Designing an antibody against a DUF2513 protein

The target is a DUF2513 domain-containing protein from Spirochaetota, and the binder is an antibody Fv. The site is mostly helical, with acidic residues lying beside hydrophobic and basic ones.

Target sequence: MSIEQHTLDSEFELMLDHLALRSKSPKFDIRDIEQELHHLLVYQGQDWVGRGEIKNAEIQGHVYAYQVFLKRWKDKHPENGTS

Starting design: VH: QVQLVQSGAEVKKPGASVKVSCKASGYTFTDSTMHWVRQAPGQGLEWIGYILPYAGNVYYNQKFKNRVTMTRDTSTSTAYMELSRLRSEDTAVYYCARGDIGSLDSPSGMDIWGQGTTLTVSS VL: DIQMTQSPSSLSASVGDRVTITCKASQSDSPYLSEYLNWYQQKPGKAPKLLIYAASYLASGVPSRFSGSGSGTDFTLTISPVQAEDFATYYCQQRDGTTFTFGAGTKLELK

Structure prediction before any mutation:
Amino acid sequence: MSIEQHTLDSEFELMLDHLALRSKSPKFDIRDIEQELHHLLVYQGQDWVGRGEIKNAEIQGHVYAYQVFLKRWKDKHPENGTS
Amino acid sequence: QVQLVQSGAEVKKPGASVKVSCKASGYTFTDSTMHWVRQAPGQGLEWIGYILPYAGNVYYNQKFKNRVTMTRDTSTSTAYMELSRLRSEDTAVYYCARGDIGSLDSPSGMDIWGQGTTLTVSS
Amino acid sequence: DIQMTQSPSSLSASVGDRVTITCKASQSDSPYLSEYLNWYQQKPGKAPKLLIYAASYLASGVPSRFSGSGSGTDFTLTISPVQAEDFATYYCQQRDGTTFTFGAGTKLELK
């Protein structure tokens, strides 16, 4: 397994666990997660400094974590996701 | 209803290998991690490693890196741990344990454990 | 790697007592240490059971006499009041990246 794939998988797991824990806060707002994912996708599309394969794998892991979290959230809260 | 059922006790000689199985039921096998943890007689818990069943990626405690192999079969929801070049110090109970990957309903941590598999390594 | 120092290694208590068990990480380079600090109970001949996750959250079915607290590198498990079924060995556990580490355990014995 490449170091890039290892980085992606570990960053994915860590971020997904973090988002799940964060969602248990009384102040949690799913709209913050959607906005953060948007910012991550914009950042991922920019390669201003040539971030390298390791940093790109980290970002991809985070993007996947946000996407999986949002899907799980919407499946569990259909009234919030059906508008 | 969520449970992990492990293979039976093993008796091995030094230098041999052992492969322990852990069959999961009652949940989606690929949505979580599977850890292996051992406990020598009278001793504490020692983490060996985990596998991510979706992709098959493995992460080992460095102590075991050269002797342990973790695999899984997603079609049977079964995880495997193989330990090679066995020594008497490897005598222990070996547990599989489910870890969570960001579930909204489950606690983080190793929340479901197998019954344990006793390995005895003696000459 | 992070080492976990758990203390005391054993203690004696009576039913009704308040008991505190501590767990210290050797360093706190991870911003998520408290999010990955868990406590387990193990009775002889049985698999461990998750008690506390993320330092302070009770696992399902765990009585409220168990509580967890702490941050940074210092964490505690408190049992108050101790009941007869609580005599067991307790382990803390943390995650740093993809590495998981258990404390050495604390055996709680009837006085």

All structures and binding effects here are computed, and none is measured. Numbering is sequential along each chain, and residues without a heavy-chain or light-chain label belong to the target.

Does a variant with heavy-chain V58L, S103A and D105T plus light-chain Y36F retain, exceed or fall short of the starting design's binding? It is predicted to fall short. Threonine cannot keep the salt bridge from heavy-chain Asp105 to Lys76, and phenylalanine lacks the hydroxyl with which light-chain Tyr36 bonds to the Leu14 backbone. Either loss could matter, but the variant has no reliable pose to inspect.

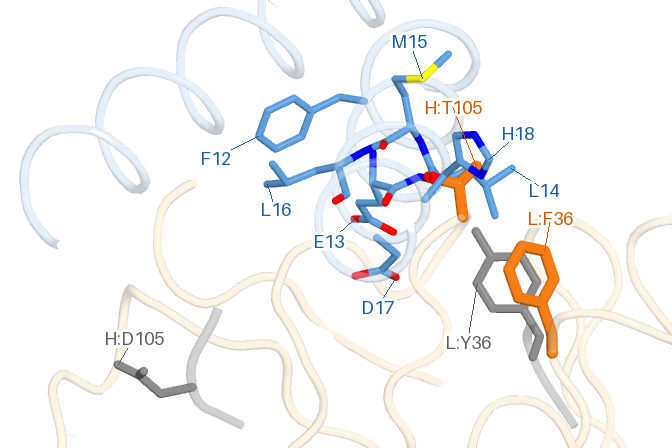
Heavy-chain D105T and light-chain Y36F overlaid on the earlier pose, with old side chains gray, new ones orange and target residues, including Leu14 and Asp17, blue. These views use one predicted model apiece and draw its polar contacts as dashes; only those that persist from model to model count as bonds in the text.

Would you expect heavy-chain L52I, V58A, L104F and D105A to help engagement? No, they should hinder it. Heavy-chain Leu104 in CDR-H3 nestles among Ala20, Phe69, Arg72, Trp73 and Lys76, while the two CDR-H2 positions only graze the target. The new contacts are uncertain. Alanine forfeits the Lys76 salt bridge, but no single change can be blamed.

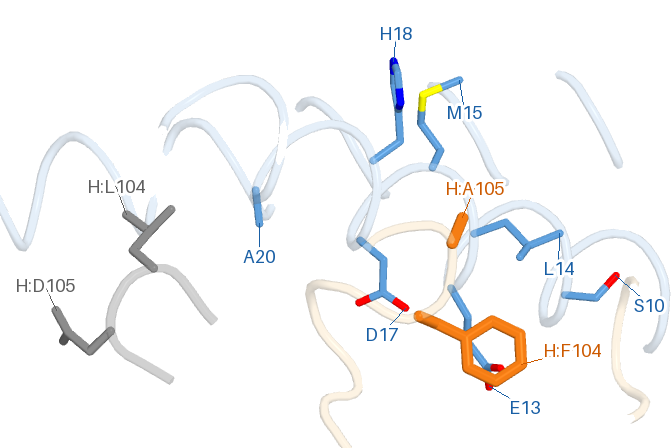
Heavy-chain L104F and D105A overlaid on the earlier pose, with target Asp17 and Ala20.

Is the variant with heavy-chain Y50H and G102F better, worse or tied? Worse, by prediction, with no dependable pose. Heavy-chain Tyr50 hydrogen-bonds to Glu13, and the heavy-chain Gly102 backbone bonds to Asp17 and Arg72. Histidine may not reach as far, and a phenyl ring may crowd the closely approaching loop.

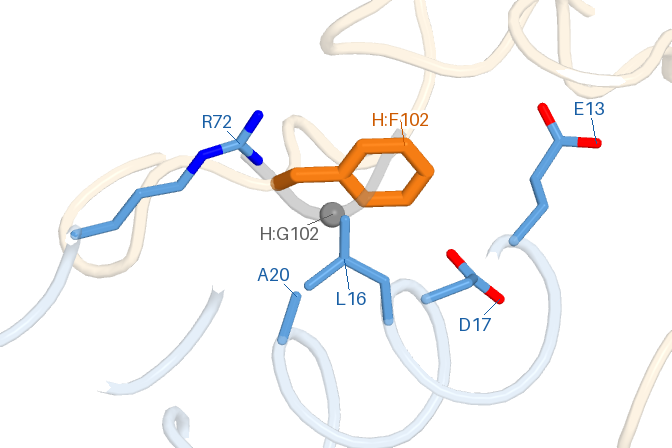
Heavy-chain G102F with target Asp17, Ala20 and Arg72.

Do heavy-chain Y50H and D105Q reduce affinity? Yes, predicted affinity decreases. The variant cannot be placed reliably, but shortening the partner of Glu13 and neutralizing the partner of Lys76 could weaken both ends of the interface.

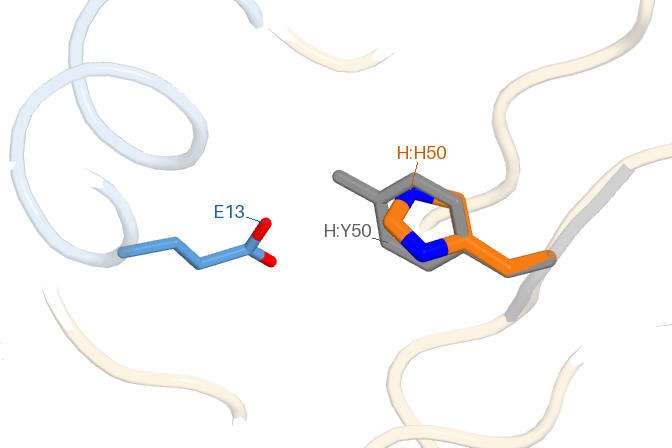
Heavy-chain Y50H overlaid on the earlier pose, with target Glu13.

With heavy-chain L52N and I101W, does binding hold, rise or fall? It is predicted to fall. Heavy-chain Leu52 only brushes Glu13, whereas heavy-chain Ile101 rests against Glu13 and Leu16 and bonds through its backbone to Arg72. Tryptophan may be too bulky there, though no trustworthy pose confirms this.

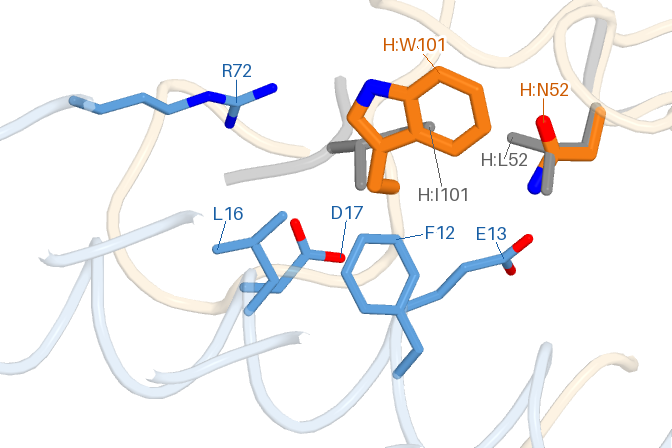
Heavy-chain I101W and L52N overlaid on the earlier pose, with target Glu13, Leu16 and Arg72.

Should heavy-chain S108G and light-chain S34D help the antibody engage? Yes, they are predicted to help, and both are carried forward. Neither serine has a steady target contact, nor does the new aspartate, but the heavy-chain Gly108 backbone bonds to Asp17. Heavy-chain Pro107 now meets Asp17 and Ala20, and heavy-chain Leu104 trades contact with Arg72 and Trp73 for a backbone bond to Lys24. Glycine's flexibility may let CDR-H3 resettle, although the two changes are not tested separately.

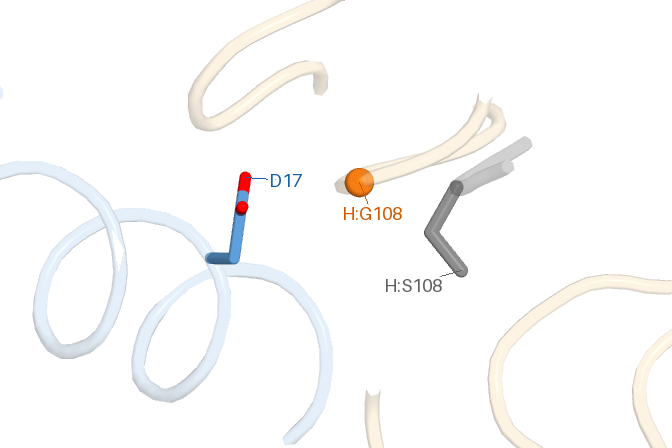
Heavy-chain S108G with target Asp17.

Against this new best design so far, is heavy-chain N57L with light-chain Y53W better, worse or tied? Far worse, in the prediction. Heavy-chain Asn57 touches Met1 and hydrogen-bonds to Asp9, a bond leucine's side chain cannot make. Light-chain Tyr53, in the framework, lies against Leu21 and bonds to Lys24, an arrangement tryptophan may disrupt. The variant's own contacts are unresolved.

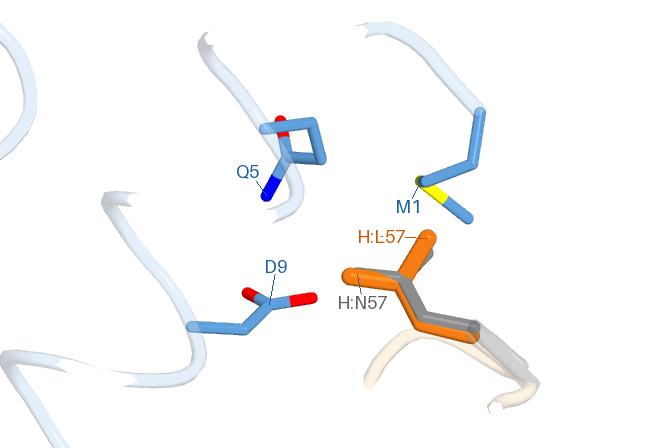
Heavy-chain N57L overlaid on the earlier pose, with target Met1 and Asp9.

Do heavy-chain T33E and light-chain R95W lower affinity? Yes, predicted affinity drops sharply, and no clear pose emerges. Light-chain Arg95 forms a salt bridge with Glu13, which heavy-chain Thr33 just skims. Removing a positive charge and adding a negative one probably suits this acidic patch poorly.

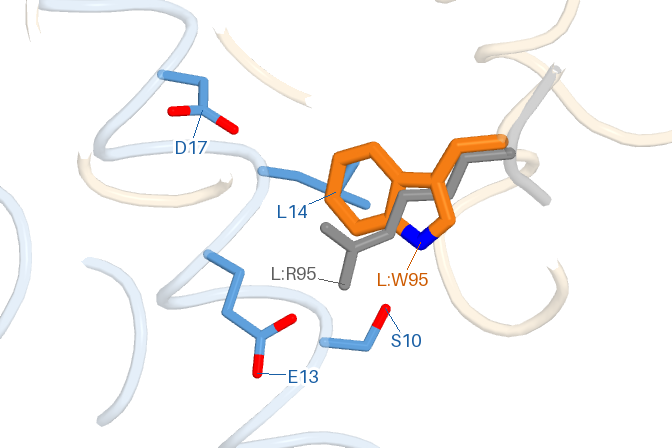
Light-chain R95W overlaid on the earlier pose, with target Glu13, Leu14 and Asp17.

Does heavy-chain G102S with light-chain Y36P match, exceed or fall short of the best design so far? Its predicted binding falls far short. Proline removes the aromatic ring covering Leu14 and Asp17 and may distort CDR-L1, while serine may disturb the backbone bond from heavy-chain Gly102 to Asp17. Without a reliable pose, both remain inferences.

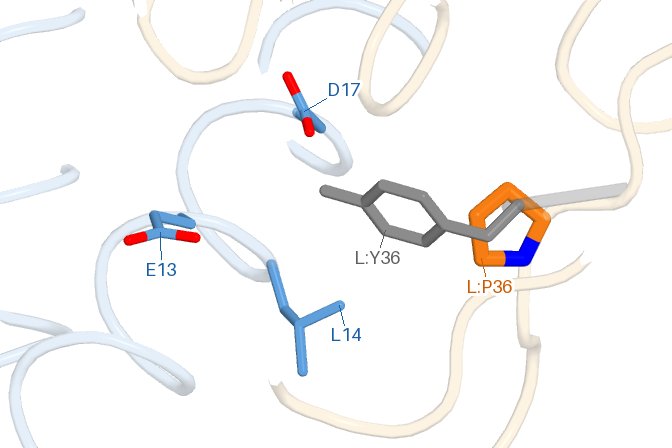
Light-chain Y36P overlaid on the earlier pose, with target Leu14 and Asp17.

Would you expect heavy-chain T33L and G102H with light-chain Y36D and Y57P to help? No, they should hinder engagement severely. Histidine adds bulk where glycine approaches Asp17, aspartate brings a like charge near that same residue, and proline removes a ring lying on Leu21 and Lys24. The replaced threonine only grazes Glu13. The variant's placement is uncertain, and these effects cannot be separated.

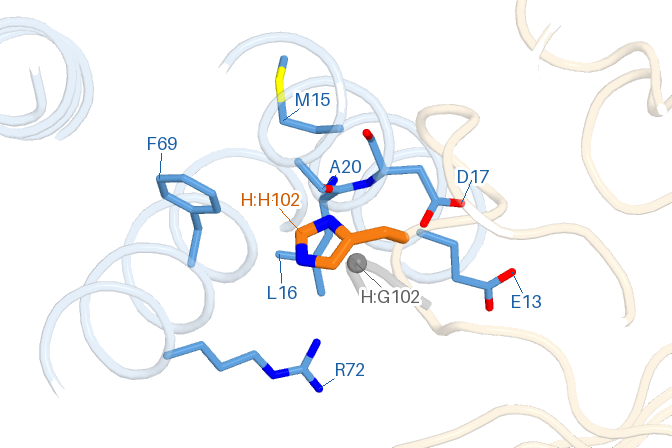
Heavy-chain G102H overlaid on the earlier pose, with target Asp17, Ala20 and Arg72.

How would you tag heavy-chain Y59N with light-chain Y57M: better, worse or tie? Far worse, as computed, with no settled pose. Heavy-chain Tyr59 spans Met1, His6 and Asp9 and hydrogen-bonds to Asp9, while light-chain Tyr57 covers Leu21 and Lys24. A short amide and a flexible thioether may be poor substitutes for these broad rings.

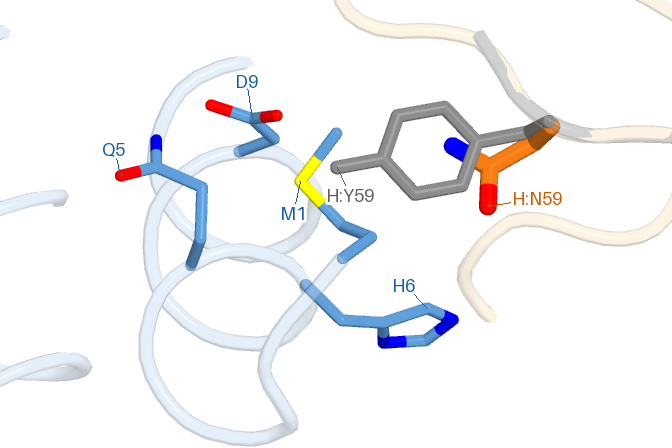
Heavy-chain Y59N overlaid on the earlier pose, with target Met1, His6 and Asp9.

Do heavy-chain L52K and Y59L with light-chain Y36M and Y53E reduce affinity? Yes, modelled affinity decreases greatly. The replaced tyrosines meet the target around Asp9, Leu14 and Lys24, respectively, and heavy-chain Leu52 also touches Asp9. Lysine near Asp9 and glutamate near Lys24 look complementary, but apparently cannot offset the lost rings. Whether those charges pair is unknown.

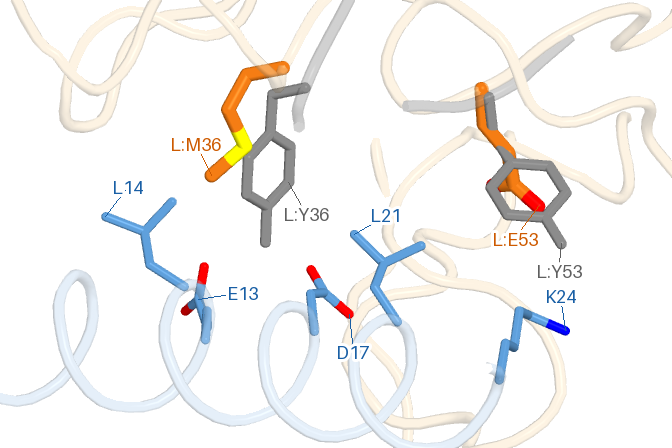
Light-chain Y36M and Y53E overlaid on the earlier pose, with target Leu14, Leu21 and Lys24.

With heavy-chain L52K and light-chain R95Q, is binding retained, raised or lowered? It is predicted to be much lower, and the pose is unclear. Glutamine cannot keep arginine's salt bridge to Glu13, and lysine in place of the leucine beside Asp9 seems not to compensate, or may itself fit badly.

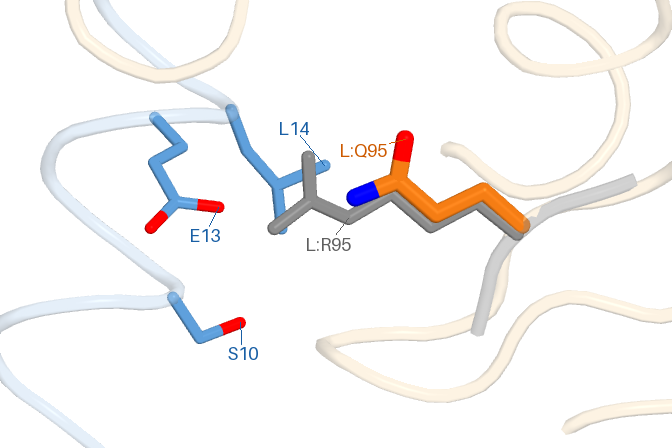
Light-chain R95Q overlaid on the earlier pose, with target Glu13 and Leu14.

Would heavy-chain Y59N and G108A help engagement? No, they are expected to hinder it greatly. The ring over Met1, His6 and Asp9 is lost again, and alanine may restrict the backbone shape that lets heavy-chain Gly108 reach Asp17. No dependable pose tells these possibilities apart.

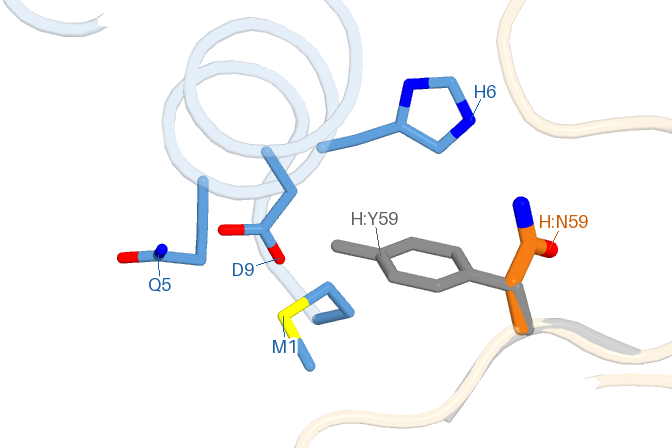
Heavy-chain Y59N overlaid on the earlier pose, with target Met1, Gln5, His6 and Asp9.

Is the variant with heavy-chain L104I and G108S better, worse or tied? Far worse, by prediction, with its contacts unresolved. Restoring serine may undo the loop's backbone bond to Asp17. Isoleucine branches closer to the backbone than leucine and may fit less well against Ala20, Phe69 and Lys76.

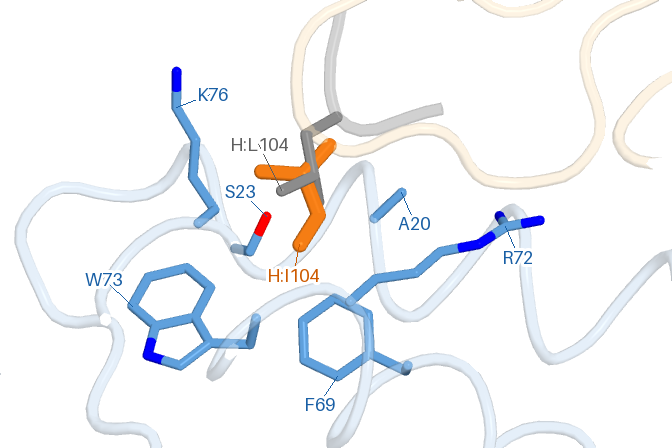
Heavy-chain L104I with target Ala20, Phe69 and Lys76.

Do heavy-chain L104F and light-chain P31Y reduce affinity? No, predicted affinity increases, and both are kept. Phenylalanine preserves leucine's contacts with Lys24, Phe69 and Lys76, gives up Ala20 and reaches Arg72 and Trp73. Heavy-chain Asp105 loses its salt bridge to Lys76, and light-chain position 31 has no steady contact before or after. Aromatic packing is a plausible reason for the gain, though it is not isolated, and the same phenylalanine appears in the second trial's poorer combination.

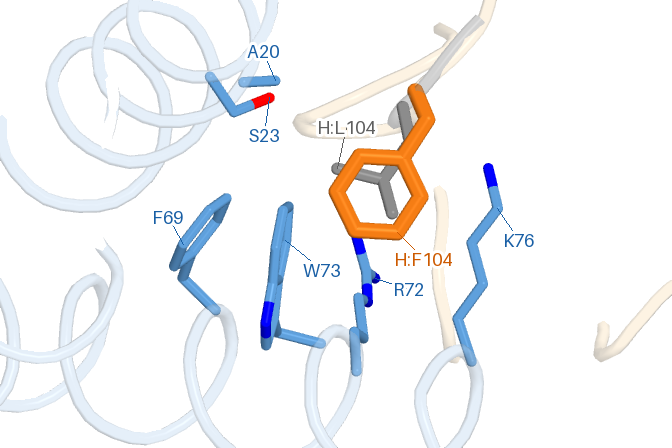
Heavy-chain L104F with target Phe69, Arg72, Trp73 and Lys76.

Do heavy-chain L52I, A55N and G99K with light-chain Y32R retain, exceed or fall short of the binding of the best design so far? They are predicted to exceed it, and all are carried forward. Heavy-chain Ile52 sits against Asp9, which leucine only brushes. At positions previously without steady contact, heavy-chain Asn55 hydrogen-bonds to Asp9 and heavy-chain Lys99 forms a salt bridge with Asp17. Heavy-chain Asp31 swaps a backbone bond to Arg72 for a salt bridge, and heavy-chain Ile101 gains contact with Leu16. Together these gains seem to outweigh losing the light-chain Tyr32 ring from Leu14 and His18 and the bond from heavy-chain Gly108 to Asp17.

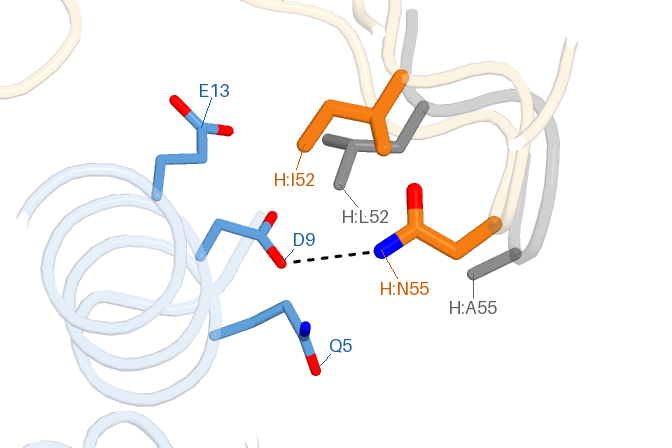
Heavy-chain L52I and A55N with target Gln5, Asp9 and Glu13.

Would you expect heavy-chain V58A and I101L to help? No, predicted engagement is about the same, so neither is kept. Alanine, like valine, only grazes Met1. Leucine keeps isoleucine's contact with Glu13 and backbone bond to Arg72 but leaves Phe12 and Leu16, and heavy-chain Gly102 loses its bond to Arg72. The contacts do not explain why this costs so little.

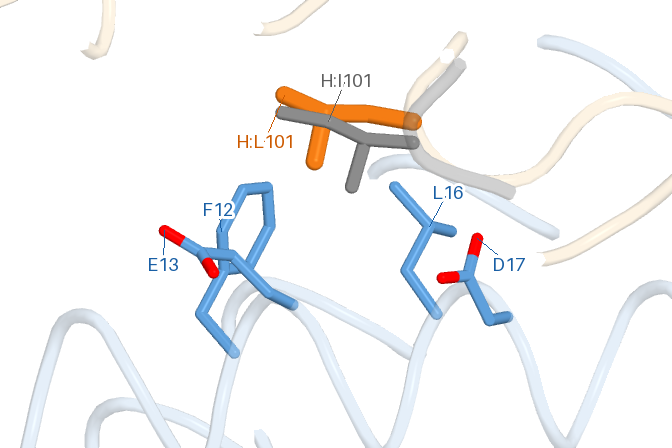
Heavy-chain I101L with target Phe12, Glu13 and Leu16.

The best design overall carries heavy-chain L52I, A55N, G99K, L104F and S108G with light-chain P31Y, Y32R and S34D. It is predicted to bind far better than the start, and its interface is modelled with confidence.

Final design: VH: QVQLVQSGAEVKKPGASVKVSCKASGYTFTDSTMHWVRQAPGQGLEWIGYIIPYNGNVYYNQKFKNRVTMTRDTSTSTAYMELSRLRSEDTAVYYCARKDIGSFDSPGGMDIWGQGTTLTVSS VL: DIQMTQSPSSLSASVGDRVTITCKASQSDSYRLDEYLNWYQQKPGKAPKLLIYAASYLASGVPSRFSGSGSGTDFTLTISPVQAEDFATYYCQQRDGTTFTFGAGTKLELK

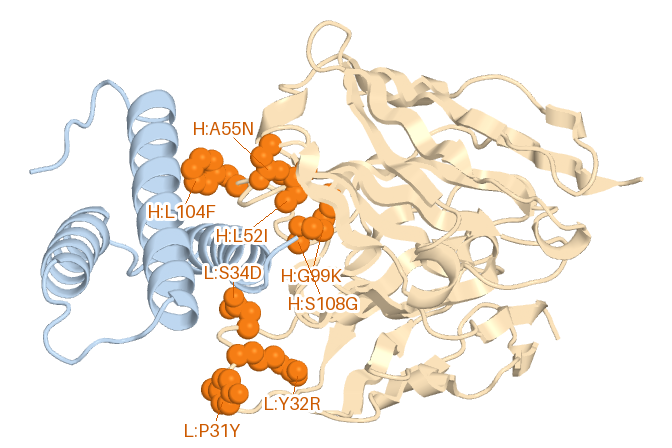
The final complex, with the target pale blue, the binder pale orange and side chains that differ from the start as orange spheres.

What does this target want from a binder? Along its acidic stretch, the predictions favor positive charges and hydrogen-bond donors: heavy-chain Asn55, Asn57 and Tyr59 at Asp9, heavy-chain Tyr50 and light-chain Arg95 at Glu13, and heavy-chain Lys99 at Asp17. They favor aromatic rings on the neighboring surfaces, with heavy-chain Phe104 against Phe69 and Trp73, light-chain Tyr36 on Leu14, and light-chain Tyr53 and Tyr57 around Leu21 and Lys24. In CDR-H3 they favor glycine at heavy-chain positions 102 and 108, and isoleucine or leucine at 101.

The predictions disfavor variants that enlarge those glycines, replace those tyrosines or remove the positive charge facing Glu13. Because every trial combines changes, each preference for a single position remains an inference.